Q: A histidine sits a helical turn from a tyrosine at this site on the target, an HTH cro/C1-type domain-containing protein from Blautia. The binder is a nanobody, numbered sequentially along its chain.

The target sequence, possibly a single domain, is: MNISDFPNNLRVLRTARGYTQAYMGHKLHIQRQSYCNYENGQRSPSLEITSSIAEILGVDLNTLITAKLPADVLTKEDLAVLEDYLSLPPKAQADIRLQIEQLKMNSAES

The starting nanobody is: EVKLVESGGGLVQPGGSLRLSCAASGSIFRPLVMGWYRQTPGKQRDLVADIHVDGIAFYGDSVKGRFTISRDNTKNTVYLQMNSLKPEDTAVYYCYGEGLTGTQYWGQGTQVTVSS

Structure prediction before any mutation:
């Protein structure tokens, strides 16, 4: 088992869900900085906390621990776009989703 | 660039109330979380309260039931209503924001002093 993969798995899965580190801390009933230290590899969570993280992220515990997710599956630019989208009102989010769907259909025609 | 600007601090008697405001200005805003930390000299900043863009709020234990945080997303502004103030609430209050990547934004701080 490569323990160094676990902090990266946390970061990739959390950001893919659109969760902030503060949100994870609140759901786990720990300080935001304590959660941040799990992602930085400075502290290992207990089995109980790790199981709670798996539930919050919607993955099974074995996947969370053993996955080898690429560190750059989402680029910095991808994360910036996601953050912009999440900060918009729901109506604007819906409009963007419709535009994305239209562009996908146009691309399929070529 | 996000800039956080606090207002509303000051001197108040025990049992009194204050309302803090913090507006994100400039090219707005990515803080999916906005809120307040406070700091007394020689101590680390402690979470007072924060609130997500969806309106879900969290409070530190020492202020729960006395303080209320709210957020106006159309103005990108967060408010902290502080009631039943105690001398222990005396601190510099910092507006705080956090984005998806873990980027933190901090205001300059505003002094709140509770004394008779």

How do they meet?

A: All structures and binding effects here are computed, and none is measured. The binder's D50 and F58 meet that histidine, the target's H26. In CDR3, E98 forms a salt bridge with the target's R32, while L100 lies against the target's G18, Y19, L82 and E83. Each round of binder replacements is compared with the best design so far, called the reference.

Q: What do D50E, F58L, E98I and G102S do together?

A: The modelled interface deteriorates sharply, and no reliable pose emerges. Isoleucine cannot reproduce E98's salt bridge or side-chain hydrogen bonds, but both binder partners of the target's H26 also change, so the cause is unresolved.

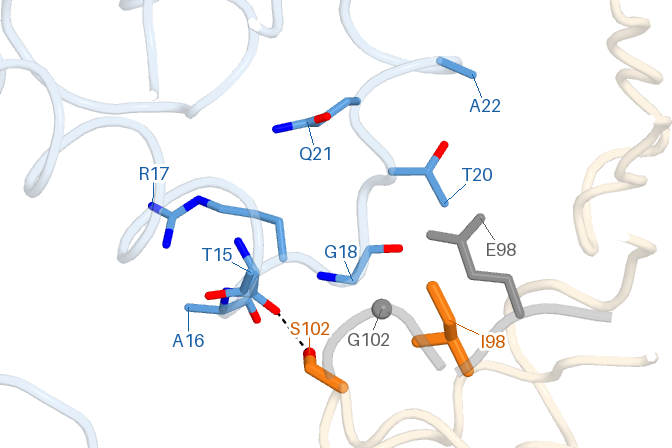
E98I and G102S near the target's T20, Q21 and A22, with old side chains gray, new ones orange and target residues blue. Each close-up shows one of several predicted models, with close polar atoms joined by dashes; some don't hold up in repeat predictions, and the text doesn't count them.

Q: And F29N, F58L, E98N and G99H?

A: The predicted effect is strongly negative, again without a dependable pose. The binder loses the charge facing the target's R32 and the aromatic rings beside its S87 and H26. Any of these could matter.

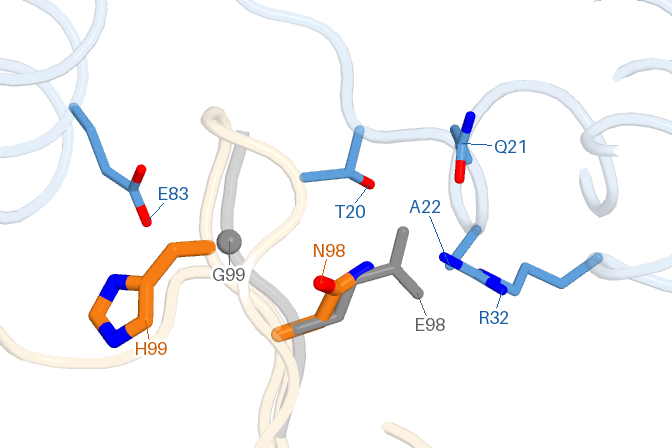
E98N and G99H, laid onto the earlier design's pose, near the target's T20, A22, R32 and E83.

Q: What about I28T with V33M?

A: The pair is predicted to strengthen binding and becomes the reference. In CDR1, valine 33 touches the target's T20 and A22, whereas the longer, flexible methionine reaches A22 and Y23. That reach plausibly helps, even as binder residues 98 and 101 lose some packing. Position 28 makes no steady contact, but its contribution is not separated out.

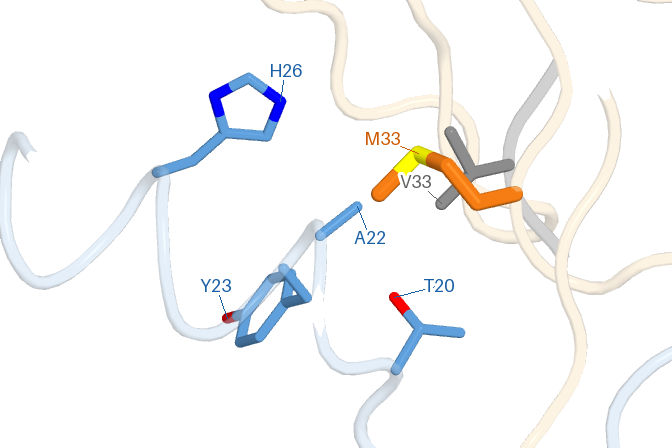
V33M beside the target's T20, A22, Y23 and H26.

Q: How do T28D, D50E, F58V and G99I fare?

A: The modelled interaction gets much weaker, and the binder cannot be placed with confidence. A longer acid at 50 and a smaller side chain at 58 may disrupt the fit around the target's H26, though the other replacements could also be responsible.

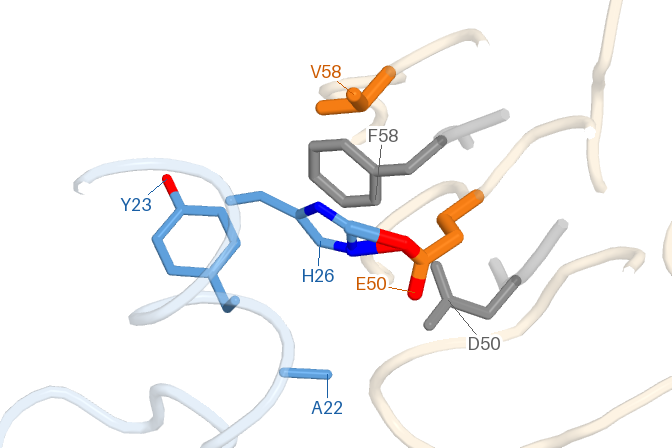
D50E and F58V near the target's A22, Y23 and H26.

Q: What follows from F29S and G99N?

A: The modelled interface improves, and both are carried forward. F29 by now only grazes the target's E83, while serine's hydroxyl hydrogen-bonds to it. Position 99 stays marginal. Elsewhere, the binder's M33 picks up the target's T20 as L32 loses it, and H52 engages the target's G18 backbone and Y23, so the benefit may be distributed.

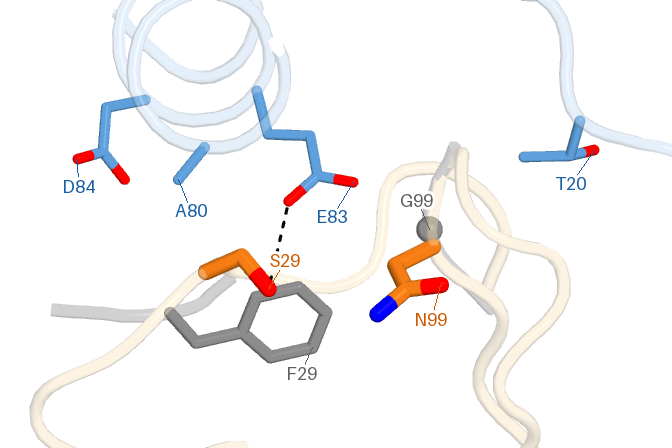
G99N and F29S near the target's T20, E83 and D84.

Q: Suppose M33I, H52F, N99T and T101S are combined?

A: They are predicted to weaken binding greatly, with no trustworthy pose. Branched isoleucine lacks methionine's reach, and phenylalanine has no polar group to bond with the target's G18 backbone. Both are plausible costs, but neither is isolated.

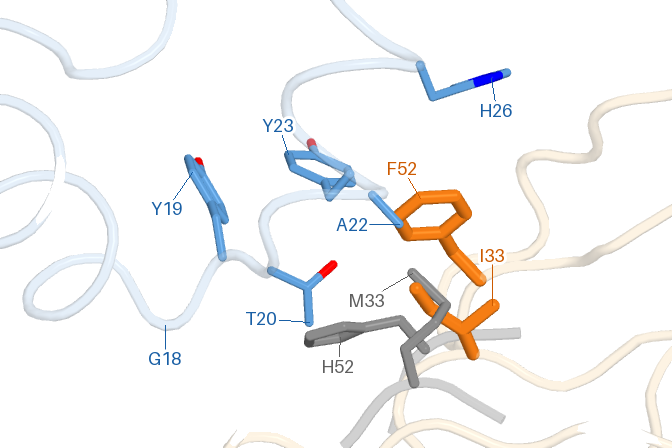
H52F and M33I near the target's G18, T20, A22 and Y23.

Q: And H52Y alone?

A: The predicted effect is positive, making this the reference. Like histidine, this CDR2 tyrosine hydrogen-bonds to the target's G18 backbone and rests against Y23. The unchanged contacts do not explain the gain, though a larger ring that still donates a hydrogen bond may fit better.

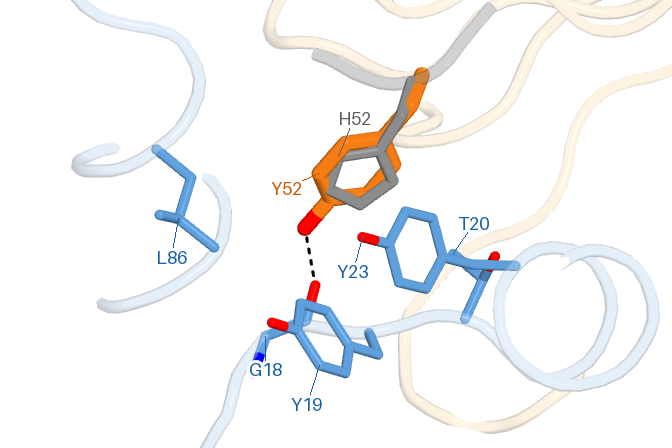
H52Y beside the target's G18, Y23 and L86.

Q: What happens with S29N and T101S?

A: The modelled interaction is essentially unchanged, so the reference stays. In this comparison both positions only brush the target's E83, before and after. The binder's 101 loses a faint touch on the target's L79, and E98 loses its bond to the target's Q21 backbone, without an evident net cost.

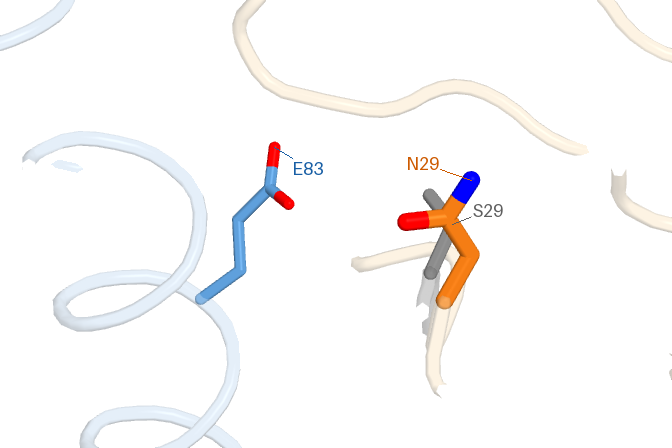
S29N beside the target's E83.

Q: How does M33F compare?

A: The modelled interface deteriorates greatly. Phenylalanine keeps methionine's contacts with the target's T20, A22 and Y23 and adds H26, while the binder's E98 also gains contacts. However, the binder's F58 loses the target's Y23. A rigid ring may crowd a space that suits a flexible chain.

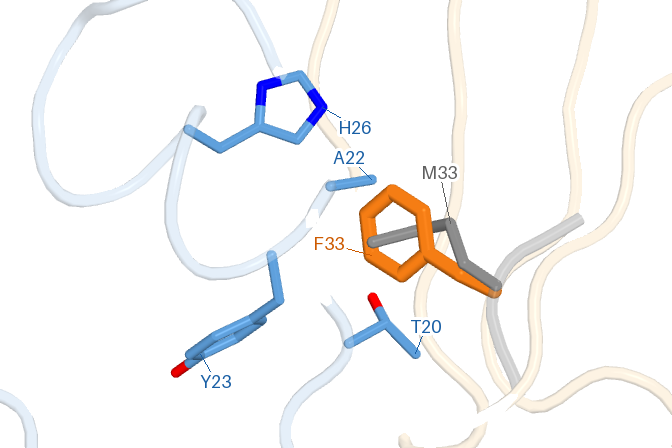
M33F among the target's T20, A22, Y23 and H26.

Q: And R30T?

A: The predicted effect is neutral, and it is not kept. Arginine only skims the target's D84 and S87, and threonine skims S87 alone, suggesting that this peripheral charge contributes little.

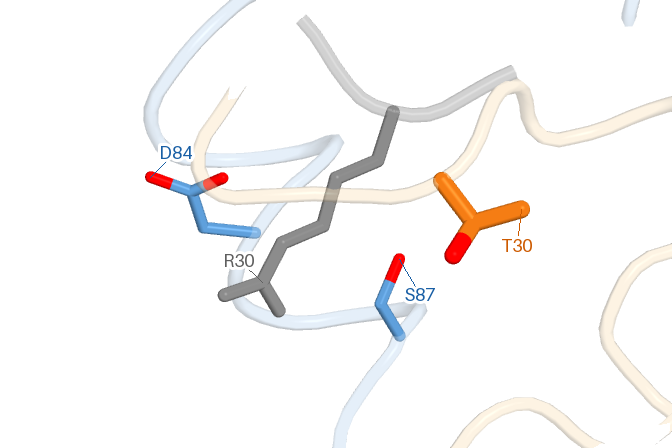
R30T near the target's D84 and S87.

Q: What comes of D50F, V53S, F58I and L100M?

A: Predicted binding weakens drastically, and no convincing pose remains. Phenylalanine cannot make D50's hydrogen bond to the target's H26, and serine offers less nonpolar surface to its L86. With the binder's packing residues 58 and 100 also altered, no single cause stands out.

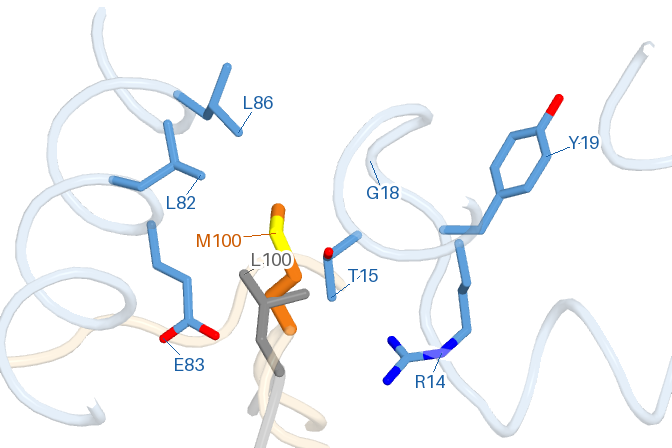
L100M near the target's R14, Y19, L82 and E83.

Q: What about R30A with L32F?

A: The predicted effect is heavily negative, leaving the pose uncertain. The binder's L32 sits against the target's E83 and L86, where a ring may be too bulky. Since position 30 tolerates threonine, L32F is the likelier cause, although alanine is not tested alone.

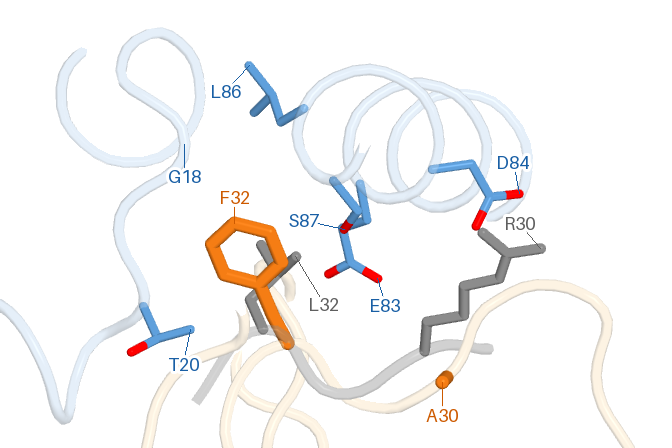
L32F and R30A near the target's E83, D84, L86 and S87.

Q: How do I56T, Y96W, T101S and T103P turn out?

A: The modelled interaction gets stronger, and all four enter the reference. At binder position 96, tyrosine's hydrogen bond to the target's R32 gives way to tryptophan packing against A22. The binder's E98 gains a hydrogen bond to the target's T20 and contact with A22, while G102 loses its backbone bond to the target's R32. The other replaced positions make little or no contact, so tryptophan is an appealing but unproven explanation.

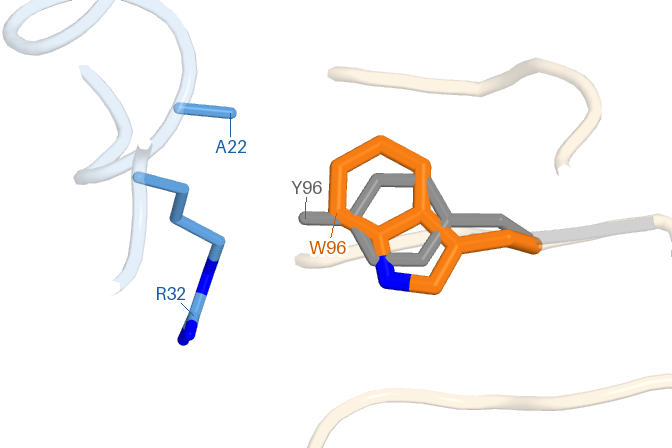
Y96W beside the target's A22 and R32.

Q: And S29G with L100F?

A: These are predicted to weaken binding substantially. Phenylalanine retains leucine's packing and backbone bonds to the target's R14 and E83, and adds L79. Glycine remains peripheral, and the binder's E98 loses its bond to the target's Q21 backbone. That bond also disappears in a neutral round, so the contacts explain little; ring bulk or a looser CDR1 may be responsible.

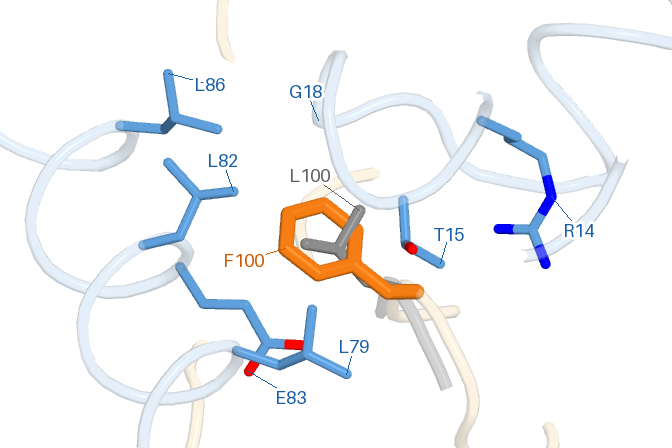
L100F among the target's R14, T15, L79, L82 and E83.

Q: What do E98D and L100Y do?

A: The modelled interface deteriorates severely, and the pose shifts. The shorter aspartate keeps the salt bridge to the target's R32 but loses hydrogen bonds to T20 and Q21. Tyrosine touches the target's L79 but gives up Y19 and the backbone bond to E83. Either replacement may displace CDR3, and the salt bridge alone seems insufficient to hold it.

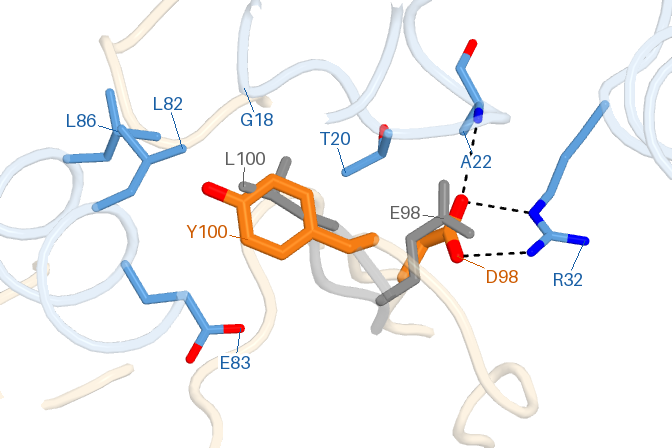
L100Y and E98D near the target's T20, A22, R32, L82 and E83.

Q: And S101A?

A: Predicted binding holds steady, as does the reference. Both side chains lie at the fringe of the target's L79 and E83, so the hydroxyl appears dispensable.

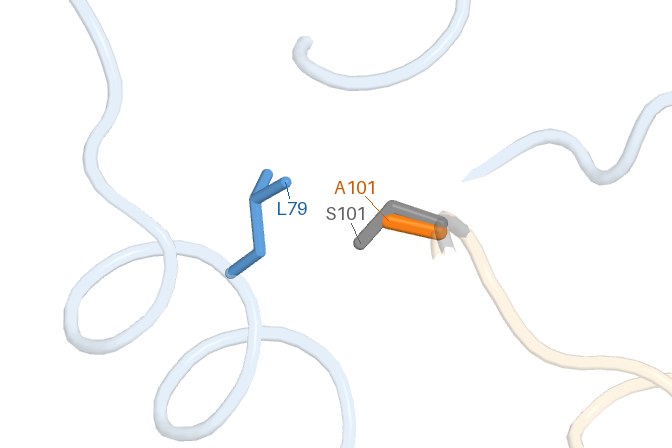
S101A beside the target's L79.

Q: What is the outcome of F58V and N99H?

A: The modelled interaction gets weaker. Histidine adds a hydrogen bond to the target's E83, which asparagine simply packs against, but the binder's L100 loses the target's T15. Valine keeps the target's H26 and loses Y23. The missing ring at 58 may outweigh the new bond, though the two effects cannot be separated.

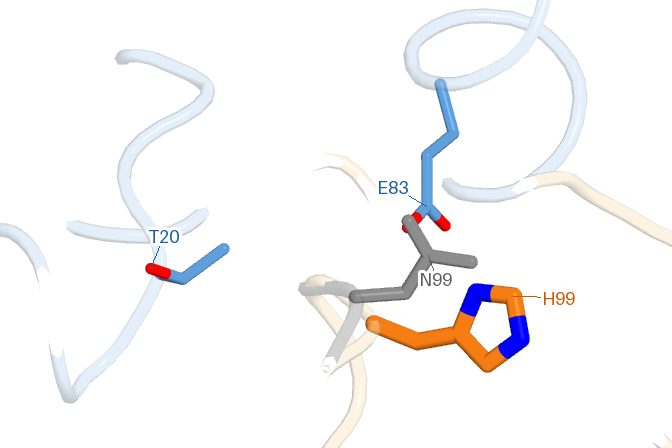
N99H near the target's T20 and E83.

Q: What about R30I and F58Y?

A: The predicted effect is negligible, and neither is kept. Isoleucine has less contact than arginine with the target's S87, while the binder's S29 gains a bond to the target's D84 and E98 loses packing on its A22. Tyrosine keeps the target's H26 but, like valine, loses Y23. This suggests that a ring against H26 matters more than touching Y23.

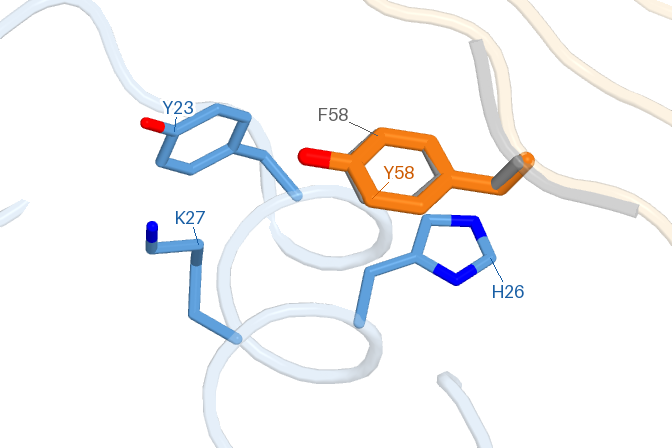
F58Y near the target's Y23, H26 and K27.

Q: Which design is best overall?

A: It is the reference carrying I28T, F29S, V33M, H52Y, I56T, Y96W, G99N, T101S and T103P. Its interface is confidently modelled, and it is predicted to bind far more strongly than the start.

Its sequence is: EVKLVESGGGLVQPGGSLRLSCAASGSTSRPLMMGWYRQTPGKQRDLVADIYVDGTAFYGDSVKGRFTISRDNTKNTVYLQMNSLKPEDTAVYYCWGENLSGPQYWGQGTQVTVSS

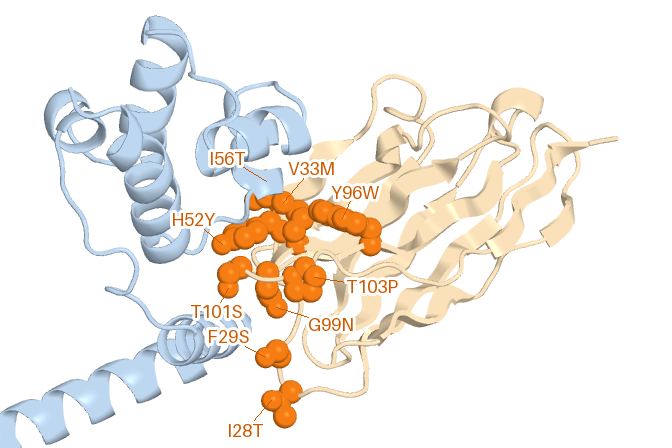
The whole final complex, with the target pale blue, the binder pale orange and side chains that differ from the start as orange spheres.

Q: What does this target want from a binder?

A: The predictions favor flexible methionine at binder position 33, across the target's T20, A22 and Y23, and tyrosine at 52, bonding to the target's G18 backbone. The best design also keeps glutamate at 98, reaching both the target's R32 and its T20 to A22 stretch, and leucine at 100, against the target's Y19 and L82. Aspartate at 50 and an aromatic ring at 58 meet the target's H26, tryptophan at 96 covers its A22, and aliphatic residues at 32 and 53 meet its L86. Support for these latter choices comes from combined replacements and is less certain.

Binder positions 30 and 101 appear tolerant. The predictions disfavor phenylalanine at 33 and, more tentatively, rings at 32 or 100, a shortened or uncharged residue at 98, and aliphatic side chains at 58. On this surface, they favor side chains that fit the available space over bulkier ones that merely touch more residues.